Reshaping a nanobody against a DUF3572 protein

An arginine stands out from one helix of this binding site, offering a long, greasy stem and a positively charged tip beside a patch of hydrophobic side chains. It belongs to the target, a DUF3572 domain-containing protein from Minwuia sp., and the binder is a nanobody of 118 residues. All structures and outcomes here come from building and evaluating computer models, and none is measured.

Target sequence: MRDERPTIMALNAVQHIAADEHLLSAFVQQAGVTPAEVRDRIMEPEFQAGVMDFIMGDEQLALDFCAAFGHPPESLKAVRRALPGAGTEYY

Starting nanobody: QVQLVEYGGGSVQAGGYLRLSCVASGSLLSHLPMGWYRQAPGKERELVASITIGGSTNYADSVKGRFTISRDNAKNTVYLQMNSLKPEDTAVYYCAAILPVFNLAVYWGQGTQVTVSS

Co-folded model of the target and the binder:
Amino acid sequence: MRDERPTIMALNAVQHIAADEHLLSAFVQQAGVTPAEVRDRIMEPEFQAGVMDFIMGDEQLALDFCAAFGHPPESLKAVRRALPGAGTEYY
Amino acid sequence: QVQLVEYGGGSVQAGGYLRLSCVASGSLLSHLPMGWYRQAPGKERELVASITIGGSTNYADSVKGRFTISRDNAKNTVYLQMNSLKPEDTAVYYCAAILPVFNLAVYWGQGTQVTVSS
Repeated sequence: MRDERPTIMALNAVQHIAADEHLLSAFVQQAGVTPAEVRDRIMEPEFQAGVMDFIMGDEQLALDFCAAFGHPPESLKAVRRALPGAGTEYY
Repeated sequence: QVQLVEYGGGSVQAGGYLRLSCVASGSLLSHLPMGWYRQAPGKERELVASITIGGSTNYADSVKGRFTISRDNAKNTVYLQMNSLKPEDTAVYYCAAILPVFNLAVYWGQGTQVTVSS
């Protein structure tokens, strides 16, 4: 059975981002997409990786996300590794 | 694999009741909003009821006061209690995991037939 945890976490992350207009604005600007394109691309693994990179790029954002959705913060790296392009973190 | 399986469909007389169940694989229910959709012959699929992760519900006007959506995360199950059924409720009913902000269903069940006779 394919592990759906990375996809579900990315879906949780995009919901977290979209609930705050400042976060959504920052994400769509960083990703170079329109908000409408999020709808079309959210099930693409490469897009999901970009969502997780945005979340993980700010320590407080990552902690807030994990608390909001009940994810252990230590699971973020494992989820990111399961998505395309792992190991390209700037830090 | 994410799987959603609907149970409880069937035929009833007008004024009757049915309870649909949707069993989800994994931890899907505790992490995603859920919805029930229906599609009558020749019509577009429509959202009937939705429930958030936090338990807030929303209903189509055509079913308010008659249908109740609920969830039991321990059983990985979403329910649709359908009371005071009418012939126009006849449709295939689908369970879905949804992203309400995007008006998007990301996982679908196979559907279960509900038929309401006069």

Numbering runs sequentially along each chain, without an antibody scheme. At the start, the nanobody's CDR1 loop lies against target Ile8, Leu11 and Asn12, and CDR2 touches target Phe69. CDR3 spans the target's mostly helical surface from Glu4 through Gln15 and Ala18 to that arginine, Arg39, and Met43. A script chooses the substitutions, which are always in the nanobody. Each variant is built on the best design so far, the incumbent, and compared with it.

1. Is Asn103Leu likely to hurt the interaction? Asn103, in CDR3, hydrogen-bonds through its backbone to target Arg39. Yes, the prediction is that it hurts, and the starting design stays. Leucine only grazes Arg39, and the bond is gone. Since that bond used the backbone, the new side chain may act indirectly by shifting the loop.

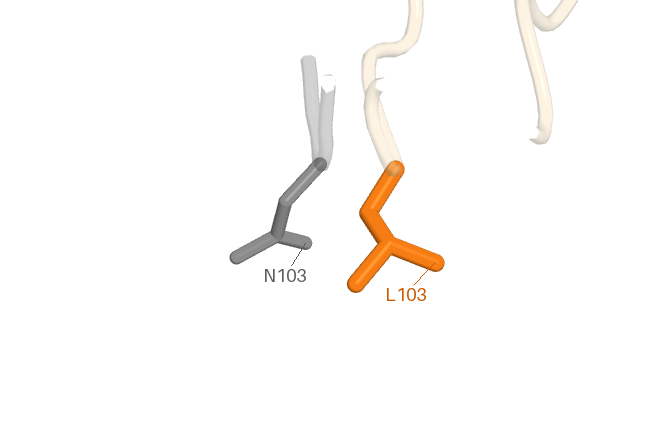
Asn103Leu, with the old side chain gray and the new one orange; target residues, blue in these close-ups, are too distant to be drawn here. These views use one predicted model apiece and draw its polar contacts as dashes; the text follows the consensus of the predictions, so the two can differ.

2. Does Pro33Ala leave binding intact? Pro33, in CDR1, just brushes target Gln15. Yes, predicted binding improves, and this variant becomes the incumbent. Alanine has no steady contact of its own, but Val101 now rests against target Gln15 and bonds to it through the backbone, while Phe102 reaches target Ile42. Some contacts lapse, including the Asn103 bond, which is evidently dispensable. Removing the rigid proline may let the loops settle differently.

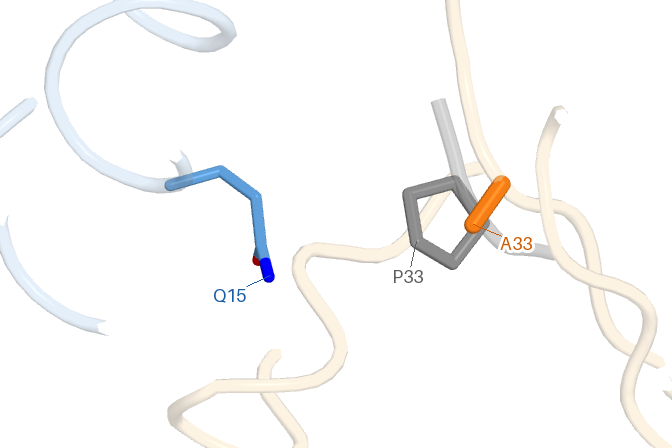
Pro33Ala beside target Gln15.

3. Should Pro100Gly go forward into affinity maturation? Pro100, in CDR3, makes only glancing contact with target Gln15. No, it is predicted to undermine binding severely. Glycine makes no lasting contact, though Leu99 picks up Gln15. So small a change in contacts explains little; glycine may leave the loop too flexible.

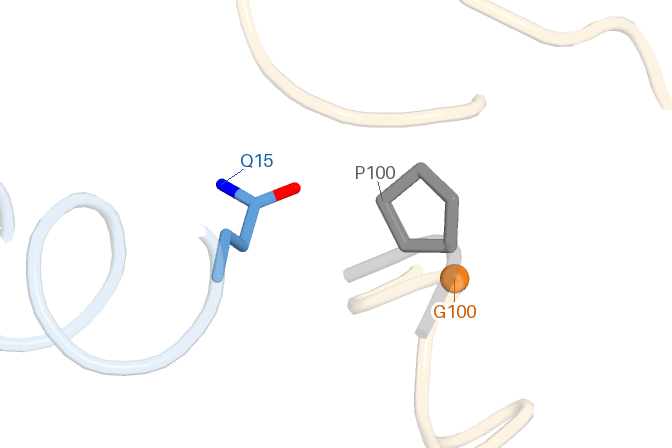
Pro100Gly beside target Gln15.

4. How does Tyr107Asp affect the bound state? Tyr107, at the end of CDR3, lightly touches target Glu4, Thr7, Leu11 and Met43. The modelled bound state is strongly destabilised. Aspartate holds on to none of them, and Phe102 loses both its backbone bond to target Arg39 and its contact with Ile42. A short acid is probably a poor cover for this partly hydrophobic surface, and target Glu4 may repel it.

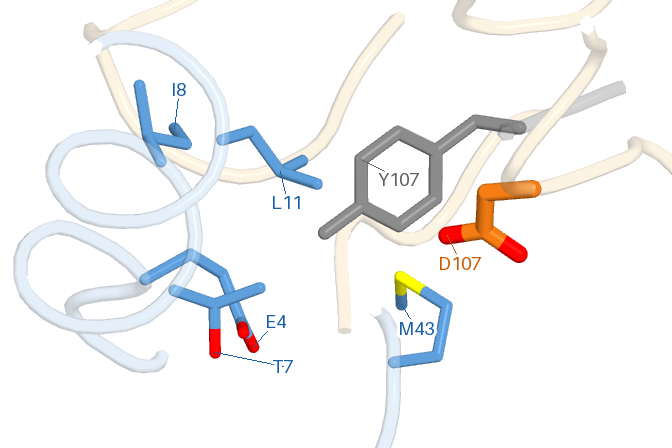
Tyr107Asp with target Glu4, Thr7, Ile8, Leu11 and Met43.

5. What is the impact of Leu99Gln on binding strength? Leu99, in CDR3, sits against target Leu11 and Ile42. Predicted strength falls sharply. Glutamine keeps Leu11 and hydrogen-bonds to its backbone, but lets go of Ile42, and the contacts of His31 and Ile53 are disturbed too. The new bond apparently cannot make up for leucine's fit between hydrophobic neighbours.

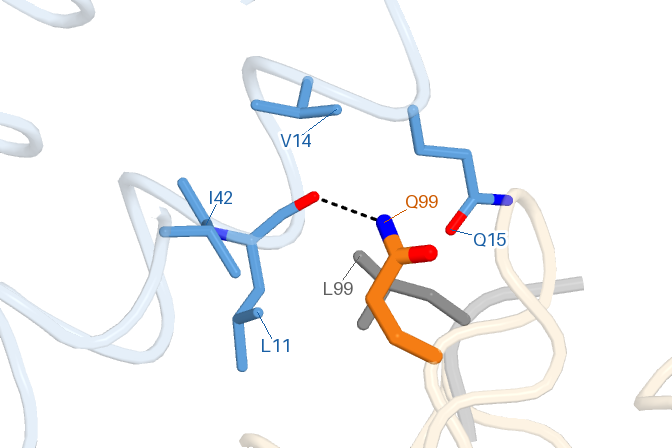
Leu99Gln with target Leu11, Val14, Gln15 and Ile42.

6. What does Leu32Gly do to the strength of the complex? Leu32, in CDR1, leans on target Ile8. It weakens the predicted complex greatly, and the model finds no dependable way to seat the binder. That leaves no contacts to interpret, but leucine plausibly supplies both hydrophobic contact and support for the loop.

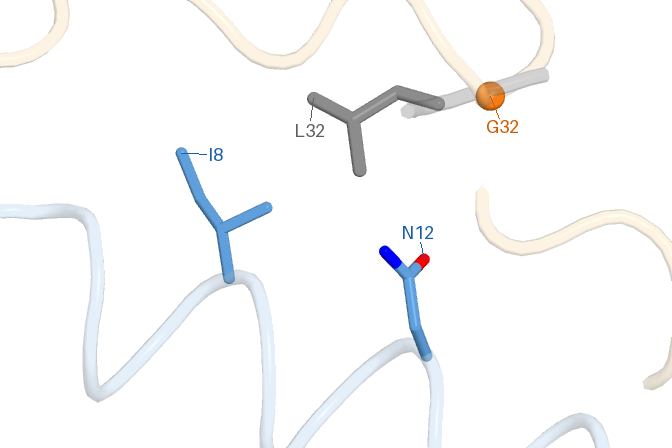
Leu32Gly with target Ile8 and Asn12.

7. Is Pro100Thr/Leu104Glu likely to harm the interaction? In CDR3, Pro100 skims target Gln15 and Leu104 lies against target Arg39. Yes, the predicted harm is large. Threonine bonds to Gln15 through both backbone and side chain, and glutamate forms a salt bridge with Arg39, yet Phe102 loses its Arg39 bond and Ile42 contact. The attractive polar pairings may come at the expense of the loop's fit, though neither substitution can be blamed alone.

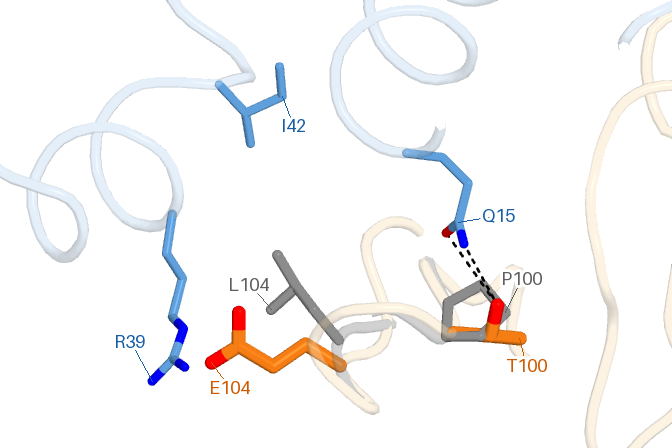
Pro100Thr/Leu104Glu with target Gln15, Arg39 and Ile42.

8. Does binding survive Leu99Met/Asn103Trp? Leu99 bridges target Leu11 and Ile42, while Asn103 now hardly meets target Arg39. No, predicted binding is badly impaired. Methionine touches target Leu11, Val14 and Gln15 but not Ile42, and tryptophan finds no steady partner. His31 also rearranges, and Ile53 leaves target Phe69. This pair alone cannot show which substitution is responsible.

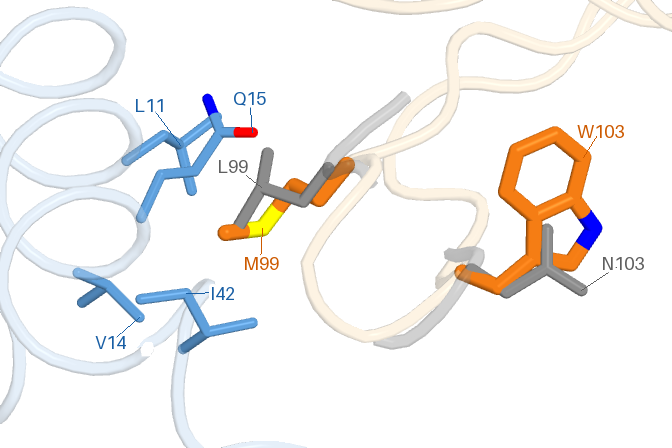
Leu99Met/Asn103Trp with target Leu11, Val14, Gln15 and Ile42.

9. Should Leu99Met be carried forward on its own? It replaces the same leucine between target Leu11 and Ile42. No, predicted binding is again much poorer, so the tryptophan is not needed for a large loss. Methionine makes the same contacts as before, while Val101 loses its bond to target Gln15 and Phe102 slips off Ile42. Glutamine and methionine are both longer and unbranched, which suggests that leucine's shape matters as well as its greasiness.

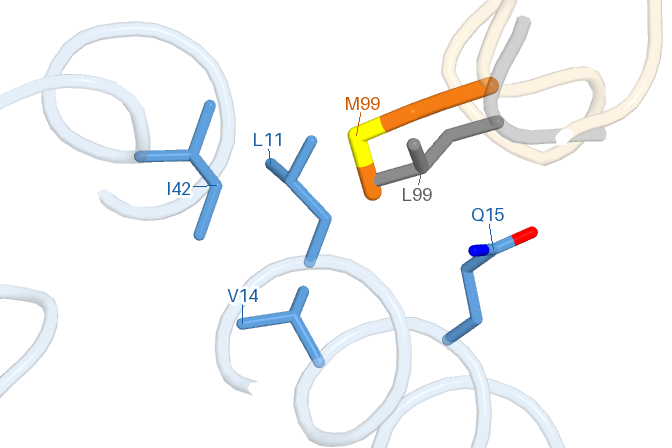
Leu99Met with target Leu11, Val14, Gln15 and Ile42.

10. How does the bound state respond to Phe102Trp? Phe102, in CDR3, nestles among target Val14, Ala18, Val38, Arg39 and Ile42, with a backbone bond to Arg39. Its predicted stability is about the same, and the incumbent stays. Tryptophan gives up Ile42 and the bond but keeps the rest, and Leu28 leaves target Ile8. The patch seems to accept a larger aromatic ring without rewarding it.

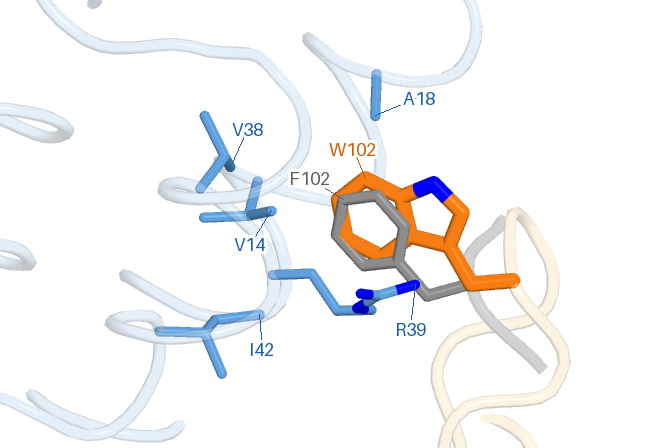
Phe102Trp with target Val14, Ala18, Val38, Arg39 and Ile42.

11. What happens to binding strength with Pro100Asn? The proline has only its faint contact with target Gln15. Predicted strength is essentially unchanged, so the substitution is not kept. Asparagine bonds to Gln15 through its backbone, and Leu99 and Phe102 also reach Gln15, while Ile53 loses target Phe69. The gains and the loss may cancel. Proline is apparently replaceable here, although glycine is a poor stand-in.

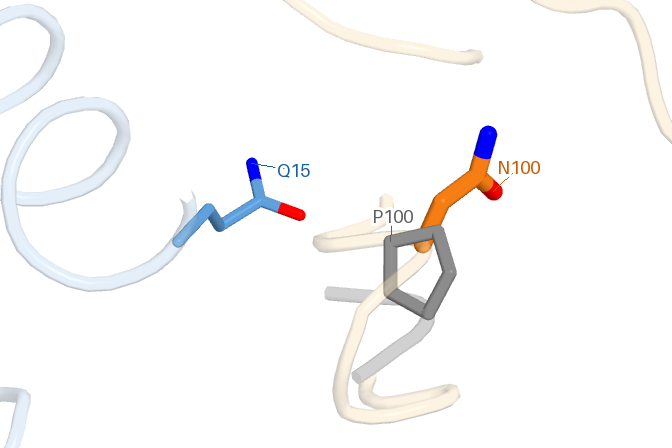
Pro100Asn beside target Gln15.

12. What does Val101Thr do to the complex? Val101, in CDR3, rests on target Gln15 and Ala18 and has a backbone bond to Gln15. The complex is predicted to weaken. Threonine keeps only Ala18, and Phe102 loses target Ile42, although Leu32 and Leu99 gain contacts. Valine and threonine are similar in shape, so the likely problem is a hydroxyl where a methyl group fits better.

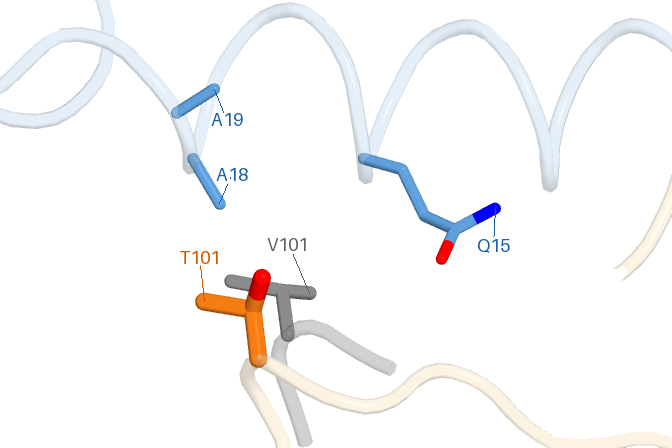
Val101Thr with target Gln15, Ala18 and Ala19.

13. Would Phe102Ser/Leu104Tyr hurt the interaction? Phe102 fills the patch between target Val14, Ala18, Val38, Arg39 and Ile42, and Leu104 flanks Arg39. Yes, it is predicted to hurt a great deal, and no reliable bound arrangement emerges. Stripping the ring from that patch is a plausible cause, but the bulkier tyrosine at 104 could also contribute.

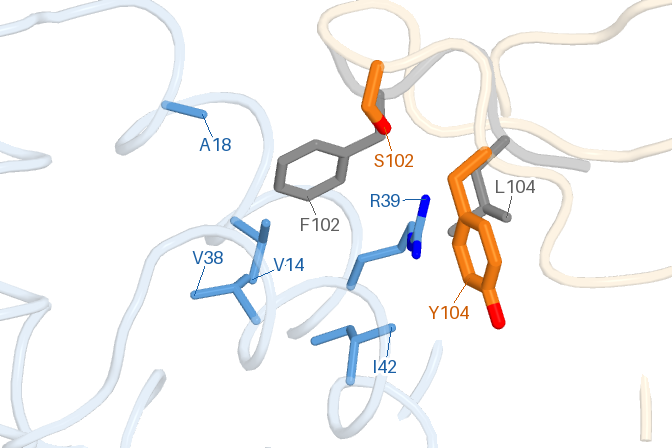
Phe102Ser/Leu104Tyr with target Val14, Ala18, Val38, Arg39 and Ile42.

14. Does His31Gly/Phe102Tyr leave binding intact? His31, in CDR1, bonds through its backbone to target Asn12, bonds to the backbone of target Phe69 and touches target His71; Phe102 occupies its patch beside Arg39. Yes, predicted binding improves, and the pair joins Ala33 in the incumbent. Glycine only brushes Asn12 and Phe69, and tyrosine lies against target Ala18 and Arg39. Ser30 takes over the Asn12 bond, Leu99 and Pro100 settle on target Gln15, and Ile53 leaves Phe69. The binder may sit better against Gln15, but the credit cannot be divided between the substitutions.

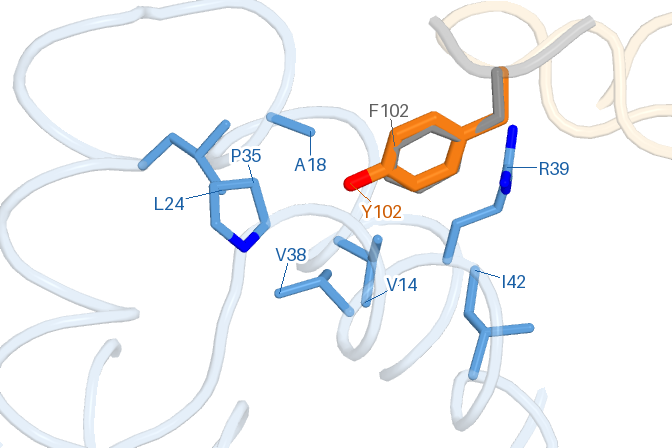
Phe102Tyr, one half of the pair, with target Val14, Ala18, Leu24, Pro35, Val38, Arg39 and Ile42.

15. Should Pro100Glu go into the maturing design? Pro100 now presses against target Gln15. Yes, it is predicted to boost binding, and this variant becomes the incumbent. Glutamate bonds to Gln15 through its backbone, Ile53 reaches Gln15 and Tyr102 gains target Val14, while Ser30 loses its Asn12 bond and Val101 leaves target Ala19. Asparagine makes a backbone bond too, without benefit, so that bond alone is an unlikely explanation. The changed background or a subtler shift of the loop may matter.

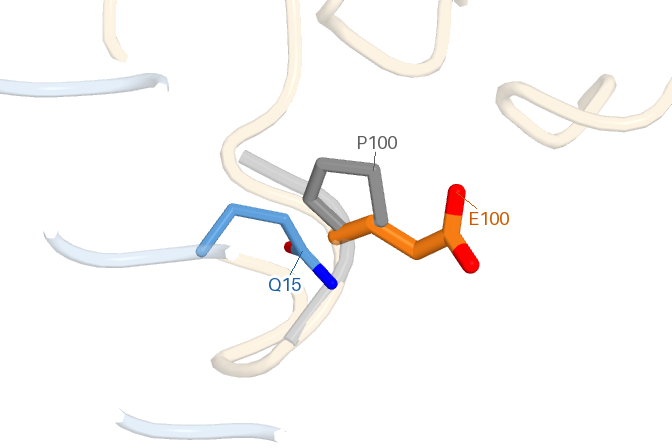
Pro100Glu beside target Gln15.

16. How would Leu104Arg change the bound state? Leu104 still lies along target Arg39. The bound state is predicted to be destabilised. The new arginine bonds to the backbone of Arg39 and touches target Ile42, but Ile53 loses target Gln15 and Tyr102 loses target Val14. Placing one positive charge beside another may be costly, as may the shift needed to fit the longer chain.

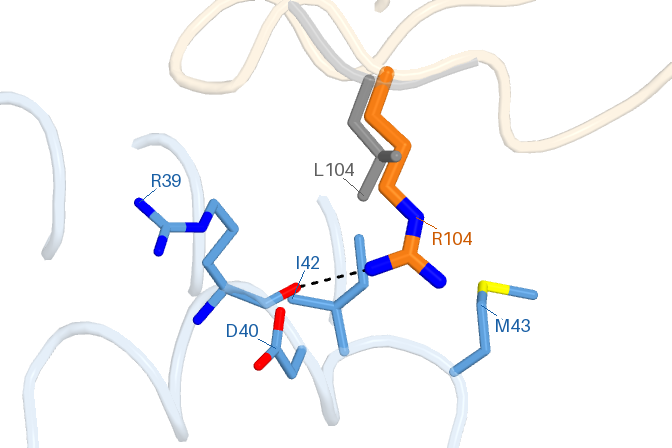
Leu104Arg with target Arg39, Asp40, Ile42 and Met43.

17. What is the effect of Leu28Val/Leu104Arg on binding strength? Leu28, in CDR1, scarcely reaches target Ile8, and Leu104 rests on target Arg39. Predicted strength decreases. Valine is just as marginal at Ile8, and arginine makes the same contacts as it does alone, with the same losses at Ile53 and Tyr102. The arginine probably accounts for the decline, with no rescue from valine.

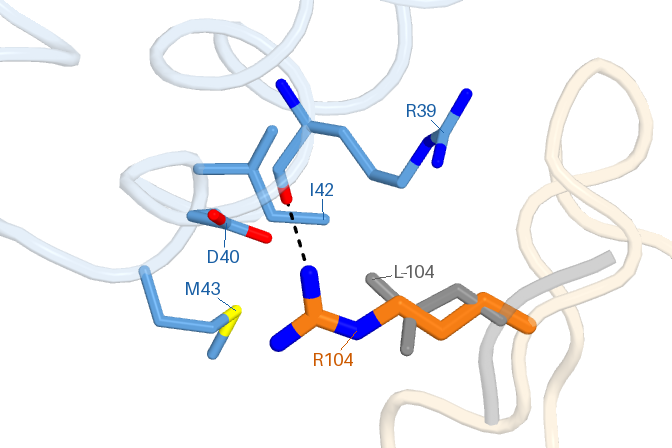
Leu104Arg, from the pair with Leu28Val, with target Arg39, Asp40, Ile42 and Met43.

18. What does Leu32Phe do to the strength of the complex? In this incumbent, Leu32 sits against target Leu11. The predicted complex is far weaker. Phenylalanine keeps Leu11, but the surroundings reshuffle: Gly31 gains a backbone bond to target Gln15 as Val101 loses its own, Ile53 leaves Gln15, and Tyr102 trades target Val14 for Ile42. Taken with the glycine result, this suggests a space sized for leucine.

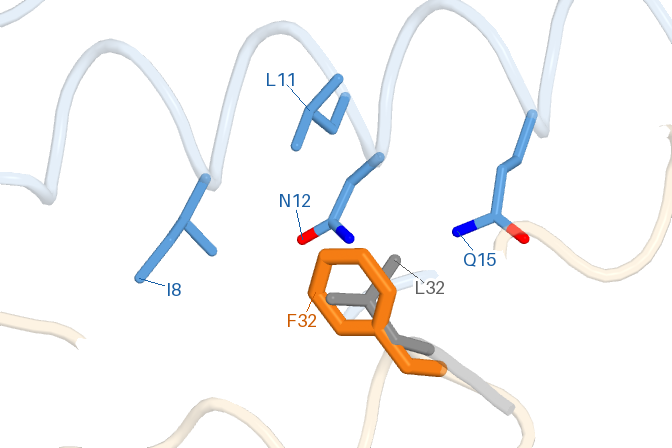
Leu32Phe with target Ile8, Leu11, Asn12 and Gln15.

The best design overall is variant 15, which carries His31Gly/Pro33Ala/Pro100Glu/Phe102Tyr. It is predicted to bind far better than the starting nanobody, and its interface is modelled with confidence.

Final nanobody: QVQLVEYGGGSVQAGGYLRLSCVASGSLLSGLAMGWYRQAPGKERELVASITIGGSTNYADSVKGRFTISRDNAKNTVYLQMNSLKPEDTAVYYCAAILEVYNLAVYWGQGTQVTVSS

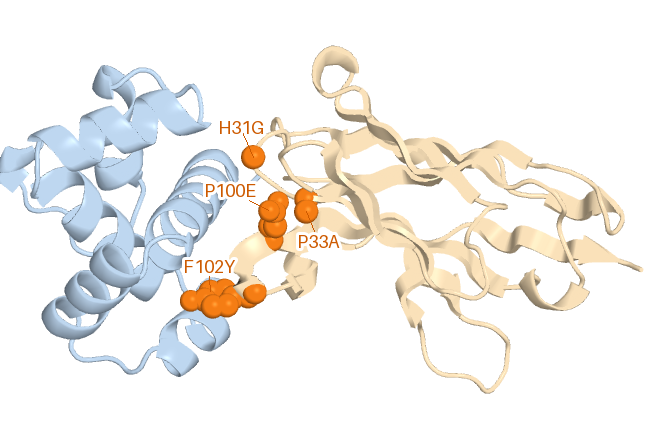
The final complex, with the target pale blue, the binder pale orange and the side chains that differ from the start shown as orange spheres.

For this target, the predictions favor well-fitted hydrophobic side chains, mostly in CDR3. They favor leucine at binder positions 32 and 99 against target Leu11, and valine at 101 against target Gln15 and Ala18. Position 102 appears to need an aromatic ring among target Val14, Ala18, Val38 and Arg39. Leucine is preferred at 104 beside target Arg39, and tyrosine at 107, where it finally covers target Ile8, Leu11 and Met43 and bonds to Glu4.

Around target Gln15, the favored design makes backbone hydrogen bonds from Glu100 and Val101. It also has small residues in CDR1: alanine at 33, and glycine at 31, which is tested only together with Tyr102.

The predictions argue against glycine at 32 or 100, phenylalanine at 32, longer unbranched chains at 99, threonine at 101, leucine at 103, arginine at 104 and aspartate at 107. They also caution against trading a snug hydrophobic fit for a new hydrogen bond or salt bridge, since several variants gain one and still bind worse in the models.